# Nanobody substitutions against a cyanobacterial HEAT-repeat protein

The target was the PBS lyase HEAT domain protein repeat-containing protein from Cyanophyceae.

Target sequence: MNVNALPIDPSDRYIFLTDLWDEPWTAENAEVIRYSLFHDSEPSICSLCPQILSSWGDRSCDTRNAFLRYIEAPFDFRVLNEVLTASGALGFGDNEMVNAIATHICSTEYCVPLNVIDALNQLNNPTPTVLDALERATTIPNSYYADEMIRRTAAETLGKLRAKL

Starting nanobody, numbered sequentially along the chain: QVQLQESGGGLVQPGGSLRLSCAASGDIFGIVATGWYRQAPGHQRELVAVKYPGGPPEYTESVKGRFTISRDNARKMVYLQMNSLKPEDTAVYYCNALSREWGEYPYIDYDYWGQGTQVTVSS

The predicted pose of the binder on its target:
Amino acid sequence: MNVNALPIDPSDRYIFLTDLWDEPWTAENAEVIRYSLFHDSEPSICSLCPQILSSWGDRSCDTRNAFLRYIEAPFDFRVLNEVLTASGALGFGDNEMVNAIATHICSTEYCVPLNVIDALNQLNNPTPTVLDALERATTIPNSYYADEMIRRTAAETLGKLRAKL
Amino acid sequence: QVQLQESGGGLVQPGGSLRLSCAASGDIFGIVATGWYRQAPGHQRELVAVKYPGGPPEYTESVKGRFTISRDNARKMVYLQMNSLKPEDTAVYYCNALSREWGEYPYIDYDYWGQGTQVTVSS
């Protein structure tokens, strides 16, 4: 909507977005935040956007669709981690969404598999794609510092979701 | 690097008011919280007030209802309004900023401090 109000200087943009965060949700302000998620040149500013939308409780179709779009084509794994966390917190757990989240379960990027598993646990939707992804994660090879934690949390989440069936 | 400079301290009688100011400069990109701490002689530095984005300010119990943290983003300023001052509020007050280093993951948050401003409450 009024994305032309965004300051040119990154420090001023960061402050501007944190000011919006302190204001109540409005459709116009949410549109600015969703725009910034994709268009800001600074990944640290992009990473604020999921946190703000989650804090507002913005469960709208526009936010769900923005998060799905980011998950399907992420630009930065640190921002992806924030989108995953916010998707779980906002309850975006339809089949398309959880299947997209599950595609990242074997990522080698720091914390991404753990945040995928945590989101899938919270969303609690045992699609065949989700169950298959969790099963693969129970045997994920050692590739970085949290491998055993990834396998264990995948196994726990898999058991929980299978029990729901 | 973030630089913080406090002002507004002084001598005031019990029941009086003061407003402390903190000017932030330098690389303020990444500041995730601002706050005020105080240190009385012979005591450890203690939290007075802190503000995270998206939530209400948090205050130590002894100042609730008397102190208010606020900010003016156009001037890059943080304030502490202190009302109903008591002798036990006597301390050096420090502005604090918690700043996140983006280039690291998991993120590391660093504390930045001002030089302090003396507040003295006496009859």

All structures and effects on binding came from a model's predictions, and none was measured.

## Contacts of the CDR loops

I31M, in CDR1, left predicted binding unchanged. The binder's Ile31 hydrogen-bonded to target Tyr14 through its backbone, and methionine kept that bond, as a different side chain often can. The starting design remained the current lead.

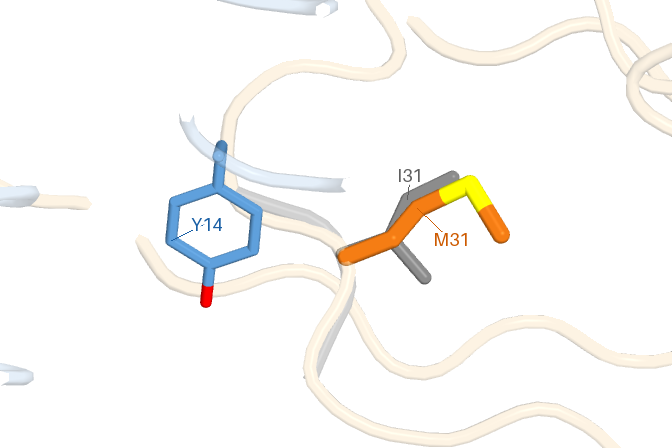
I31M beside target Tyr14, with the old side chain in gray, the new one in orange and the target in blue. Only one of the repeated predictions is pictured each time, with dashes for its possible hydrogen bonds; some don't hold up in repeat predictions, and the text doesn't count them.

P53I/Y105P was predicted to be strongly deleterious. In CDR2, Pro53 had rested against target Thr18 and Trp21. In CDR3, Tyr105 had lain against target Phe77, Arg78, Asn81, Tyr110 and Cys111, also hydrogen-bonding to Asn81. The mutant could not be placed reliably on the target, so its contacts were unknown. Removing one proline and adding another may have reshaped both loops.

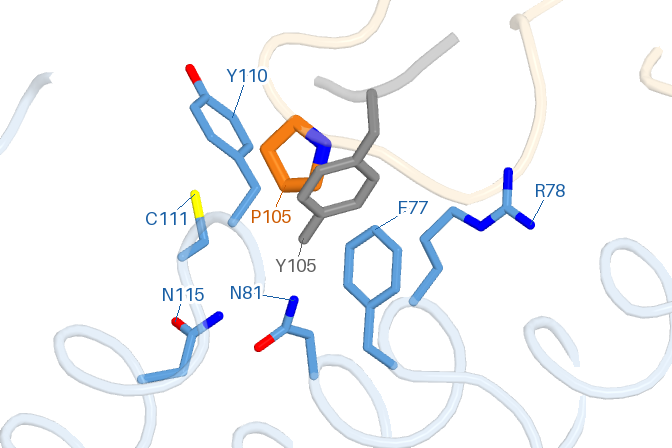
Y105P, laid onto the earlier design's pose, with target Phe77, Arg78, Asn81, Tyr110 and Cys111.

The CDR1 substitution I28M was expected to enhance affinity. Ile28 had only grazed target Ser11 and Ile15, whereas methionine settled against Ile15, probably because its longer, flexible chain reached that hydrophobic side chain more easily. The predicted gain came even though framework Lys76 lost its salt bridge to target Asp12 and its own contact with Ile15. This mutant became the current lead.

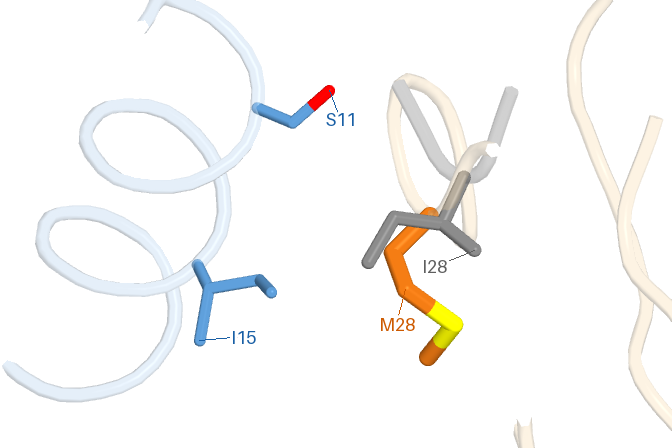
I28M with target Ser11 and Ile15.

## The target's Trp21 and Tyr110 patches

Predicted binding was sharply reduced by P53M/Y105V. Met53 still covered target Thr18 and Trp21, but the short Val105 reached only Arg78 and Tyr110 and had no side-chain group to bond with Asn81. A new hydrogen bond from binder Tyr107 to target Glu82 did not compensate. The contacts pointed to position 105, although losing the rigidity of Pro53 could also have contributed.

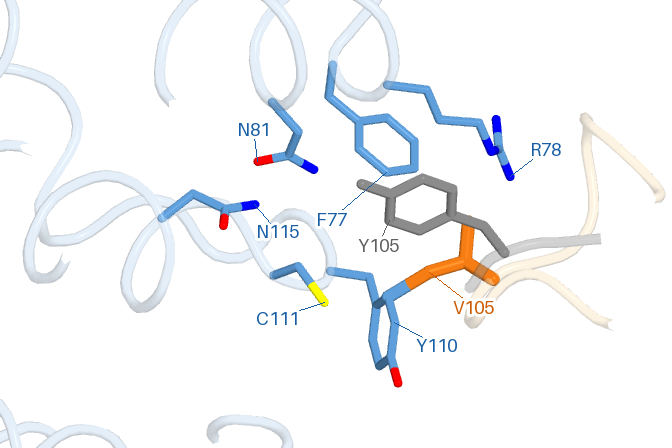
Y105V with target Phe77, Arg78, Asn81, Tyr110 and Cys111.

P53R/G54N, both in CDR2, was expected to reduce affinity greatly. Arg53 kept the contacts with target Thr18 and Trp21 and added a hydrogen bond to Tyr14. Asn54 leaned on Trp21 but lacked the backbone hydrogen bond that Gly54 had made to target Asp22. Framework Arg71 also lost its salt bridge to target Asp19, and binder Tyr105 packed less against Asn81. The proline-glycine pair may have shaped the loop to suit these acidic residues, but neither substitution was tested alone.

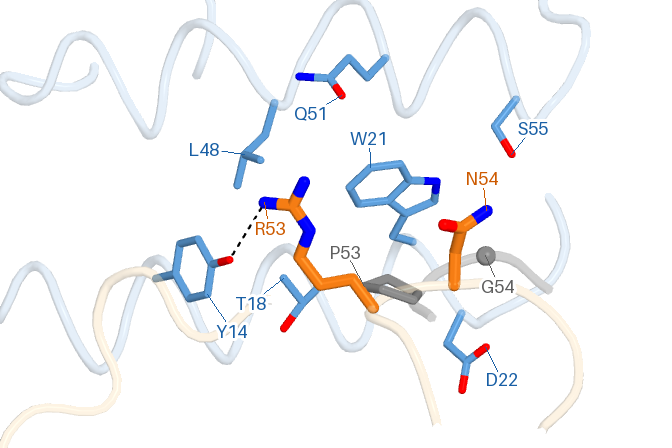
P53R/G54N with target Tyr14, Thr18, Trp21 and Asp22.

## CDR1 and the middle of CDR3

I31M, now made on the lead carrying Met28, was predicted to be deleterious. This time Met31 lost the backbone hydrogen bond to target Tyr14 and scarcely reached that residue, while binder Tyr105 lost its bond to target Asn81. The effect of this substitution apparently depended on the rest of CDR1.

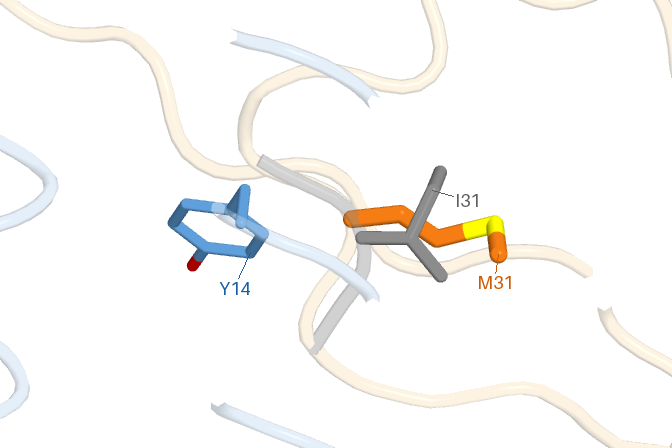
I31M with target Tyr14.

With E104D, no change in affinity was expected. Neither glutamate nor aspartate at this CDR3 position made a lasting contact with the target, and the shorter side chain kept the same charge. The substitution was not carried forward.

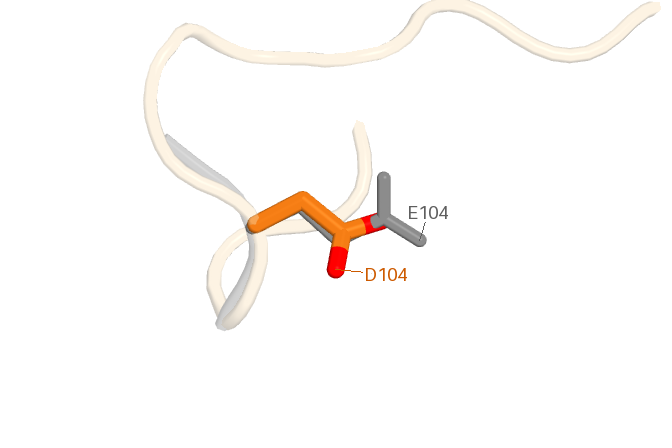
E104D, with no target residue close enough to be drawn.

For F29W/Y105R, predicted binding was much reduced. In CDR1, Phe29 had spanned target Pro10, Tyr14, Glu42, Ser44 and Ile45, and the bulkier tryptophan lost Ser44 and Ile45. Arg105 touched target Cys111 and hydrogen-bonded to Asn115, but gave up Phe77, Arg78, Asn81 and Tyr110. A flexible cation was probably a poor replacement for a ring lying beside the target's own Arg78, though the two substitutions could not be judged separately.

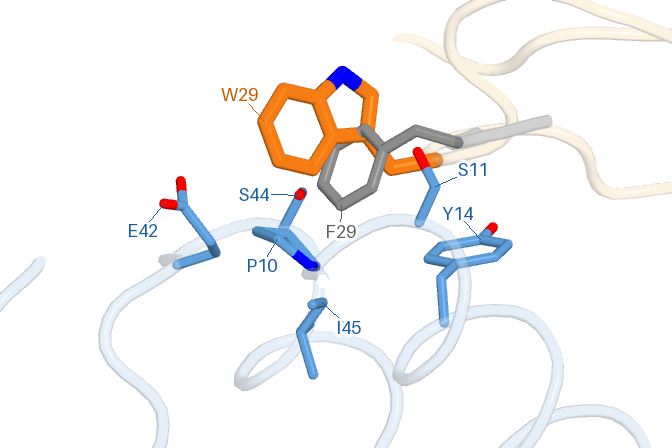
F29W with target Pro10, Tyr14, Glu42, Ser44 and Ile45.

G30S was expected to reduce affinity. Gly30 of CDR1 had only brushed target Tyr14, and serine made no stable contact. Binder Phe29 slipped off target Ser44, while binder Trp102 left Pro43 and gained a backbone hydrogen bond to Arg78. Glycine permits backbone angles that other residues disfavor, so its role may have been to shape the loop.

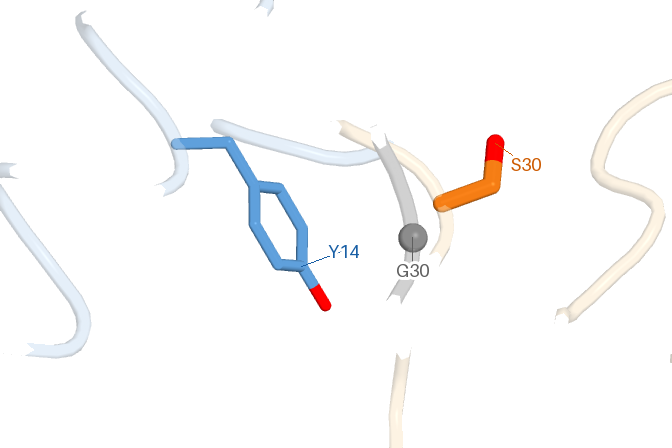
G30S with target Tyr14.

The nearby substitution D27S was predicted to be neutral. The binder's Asp27 had hydrogen-bonded to target Ser11, which the shorter serine hardly reached. That bond therefore seemed to contribute little, as is common where water can replace a polar partner. The current lead kept Asp27.

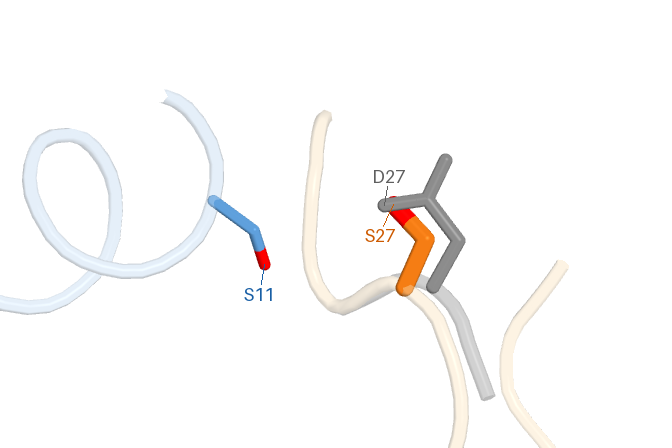
D27S with target Ser11.

Y105H, made alone, reduced predicted binding. Histidine stayed against target Tyr110 and Cys111 and formed a backbone hydrogen bond to Tyr110, but it lost Phe77, Arg78 and the bond to Asn81. This mutant isolated the position and suggested that a smaller aromatic ring was not enough. The patch seemed to need tyrosine's reach and polar tip.

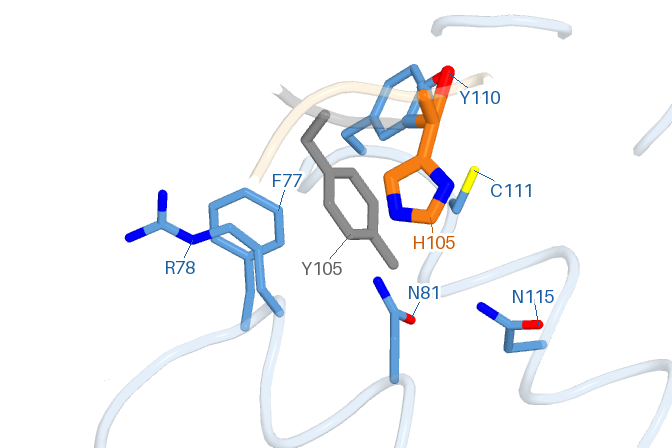
Y105H with target Phe77, Arg78, Asn81, Tyr110 and Cys111.

## Loop and framework contacts

A33S/G55K was predicted to be beneficial. Position 33 in CDR1 had no persistent target contact before or after, and Lys55 in CDR2, like the glycine it replaced, only skimmed target Asp22. Elsewhere, framework Arg71 gained a hydrogen bond to the backbone of target Thr18, while binder Tyr105 stopped packing against Asn81 but kept its hydrogen bond there. Added positive charge near an acidic surface may have helped, but direct contacts did not explain the result, and neither substitution could be credited alone. Both entered the current lead.

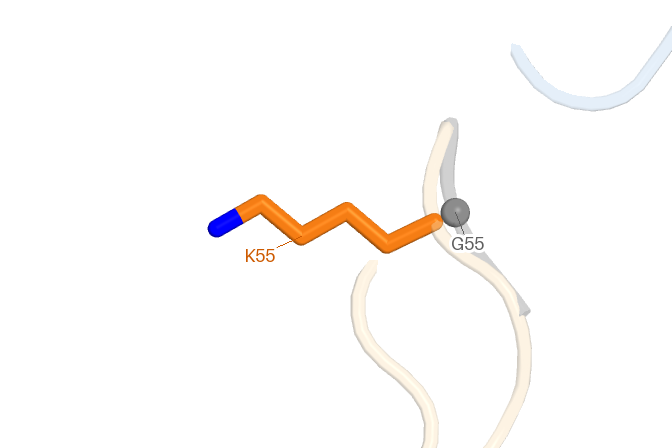
G55K, with no target residue close enough to be drawn.

Predicted binding was unchanged with I31L. Leucine preserved the backbone hydrogen bond to target Tyr14 and added contact with Ile15, while framework Arg71 lost its bond to the Thr18 backbone. The gain and loss may have offset each other, and Ile31 was retained.

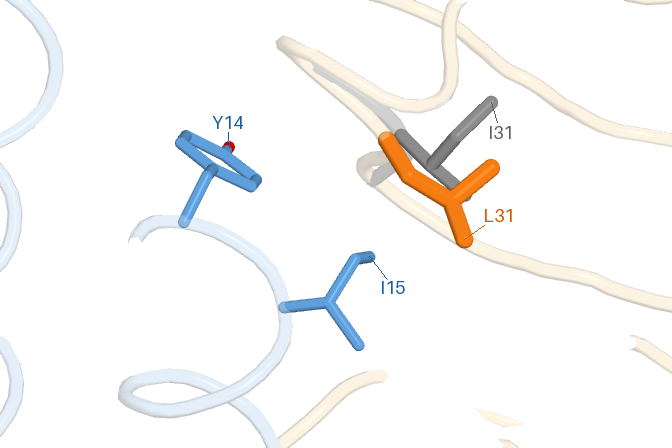
I31L with target Tyr14 and Ile15.

The CDR3 mutant Y105H/Y107S was expected to reduce affinity. His105 retained only target Tyr110, and the binder's neighboring Pro106 lost its own contact with that residue. Tyr107 had by then made only glancing contact with target Ser47 and Arg78, and serine made no lasting contact at all. Since Y105H alone had already been unfavorable, it could plausibly account for the decline.

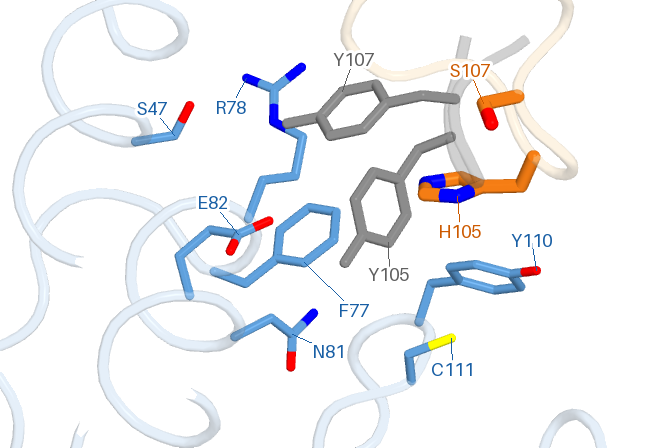
Y105H/Y107S with target Ser47, Phe77, Arg78, Asn81, Tyr110 and Cys111.

F29I improved predicted binding. Isoleucine kept target Pro10 and Tyr14 and added Ser11, while giving up Glu42, Ser44 and Ile45. Framework Lys76 regained its salt bridge to target Asp12 and its contact with Ile15, and framework Asn73 gained a hydrogen bond to the Ile15 backbone. The smaller hydrophobic side chain may have let CDR1 and the framework sit more closely along this target helix. The mutant became the current lead.

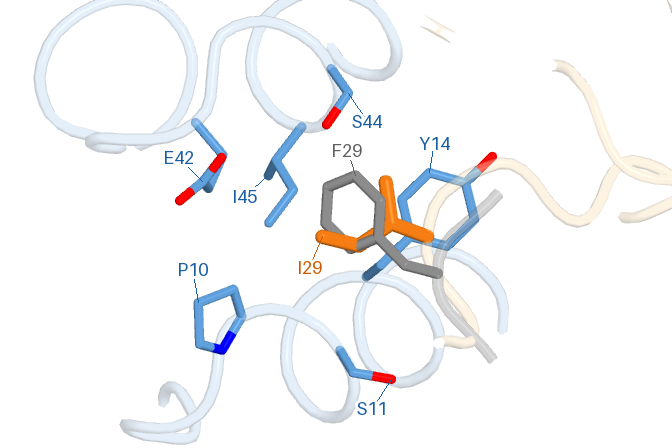
F29I with target Pro10, Ser11, Tyr14, Glu42, Ser44 and Ile45.

M28F/P106A was predicted to be neutral. Phe28 kept Met28's backbone hydrogen bond to target Ser11 and its contact with Ile15, but no longer packed against Ser11. Ala106 largely lost the proline's contact with target Tyr110. Binder Trp102 exchanged target Pro43 and Ser44 for Phe77 and Tyr110, binder Ile29 picked up Glu42, and framework Asn73 lost its bond to the Ile15 backbone. These shifts appeared to balance, and neither substitution was kept.

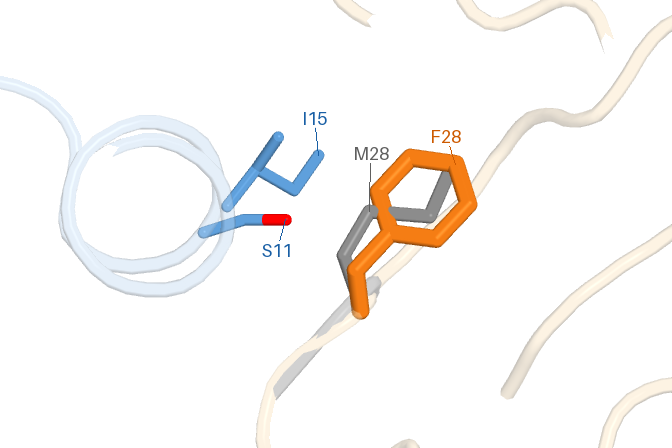
M28F with target Ser11 and Ile15.

A large loss of affinity was expected for G54T/Y105Q. Thr54 kept the backbone hydrogen bond to target Asp22 and touched Trp21, but binder Pro53 left Thr18, and framework Arg71 and Asn73 lost their bonds to the target backbone. Gln105 made only a backbone hydrogen bond to target Tyr110, in place of the tyrosine's broad packing and its bond to Asn81. New hydrogen bonds from binder Trp102 and Tyr107 to target Ser47 and Glu82, respectively, did not compensate. Either substitution, or both, could have caused the decline.

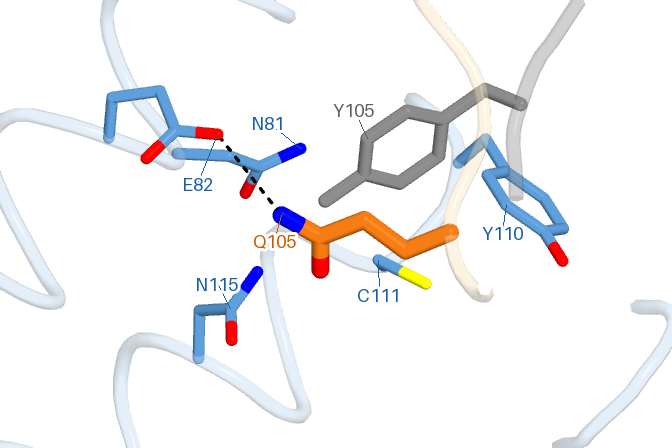
Y105Q, with the old binder laid onto the new pose, beside target Asn81, Tyr110 and Cys111.

## What the target wants from a binder

The best design overall was I28M/F29I/A33S/G55K. Its interface was modelled with confidence, and its predicted binding was greatly improved over the start.

Final sequence: QVQLQESGGGLVQPGGSLRLSCAASGDMIGIVSTGWYRQAPGHQRELVAVKYPGKPPEYTESVKGRFTISRDNARKMVYLQMNSLKPEDTAVYYCNALSREWGEYPYIDYDYWGQGTQVTVSS

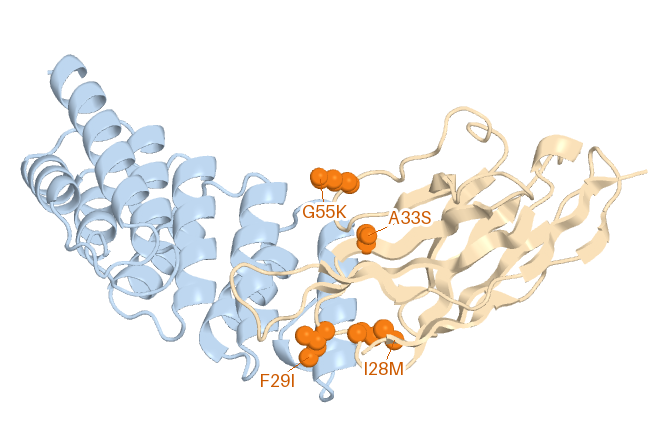
The whole final complex, with the target in pale blue, the binder in pale orange and the side chains that differ from the start as orange spheres.

Along the target's helical stretch from Pro10 to Asp22, the predictions favored a long hydrophobic side chain at binder position 28, against Ile15, and a compact one at 29, against Pro10, Ser11 and Tyr14. They also favored keeping Gly30 and a residue at 31 that preserved the backbone bond to Tyr14, as isoleucine and leucine did. Binder Pro53 and Gly54 suited target Thr18, Trp21 and Asp22, although they were only ever replaced in double mutants. Ser33 and Lys55 were favored as a pair.

The target's acidic residues were met by basic ones: binder Lys76 paired with Asp12, Arg71 with Asp19 and Asp22, and Lys51 with Asp22. Binder Asn73 added hydrogen bonds along the same stretch. These positions were never varied, so their value was inferred from contacts alone, as was that of binder Trp102, whose large ring lay against target Pro43, Ser44, Ser47 and Arg78.

The most consistent predicted preference was for tyrosine at binder position 105, covering target Phe77, Arg78, Tyr110 and Cys111 and hydrogen-bonding to Asn81. Every mutant that replaced it fared worse, though only histidine was tested alone. The predictions argued against replacing this tyrosine, giving position 30 a side chain, disturbing the Pro53-Gly54 pair or combining Met31 with Met28, whereas positions 27 and 104 tolerated the small changes tried.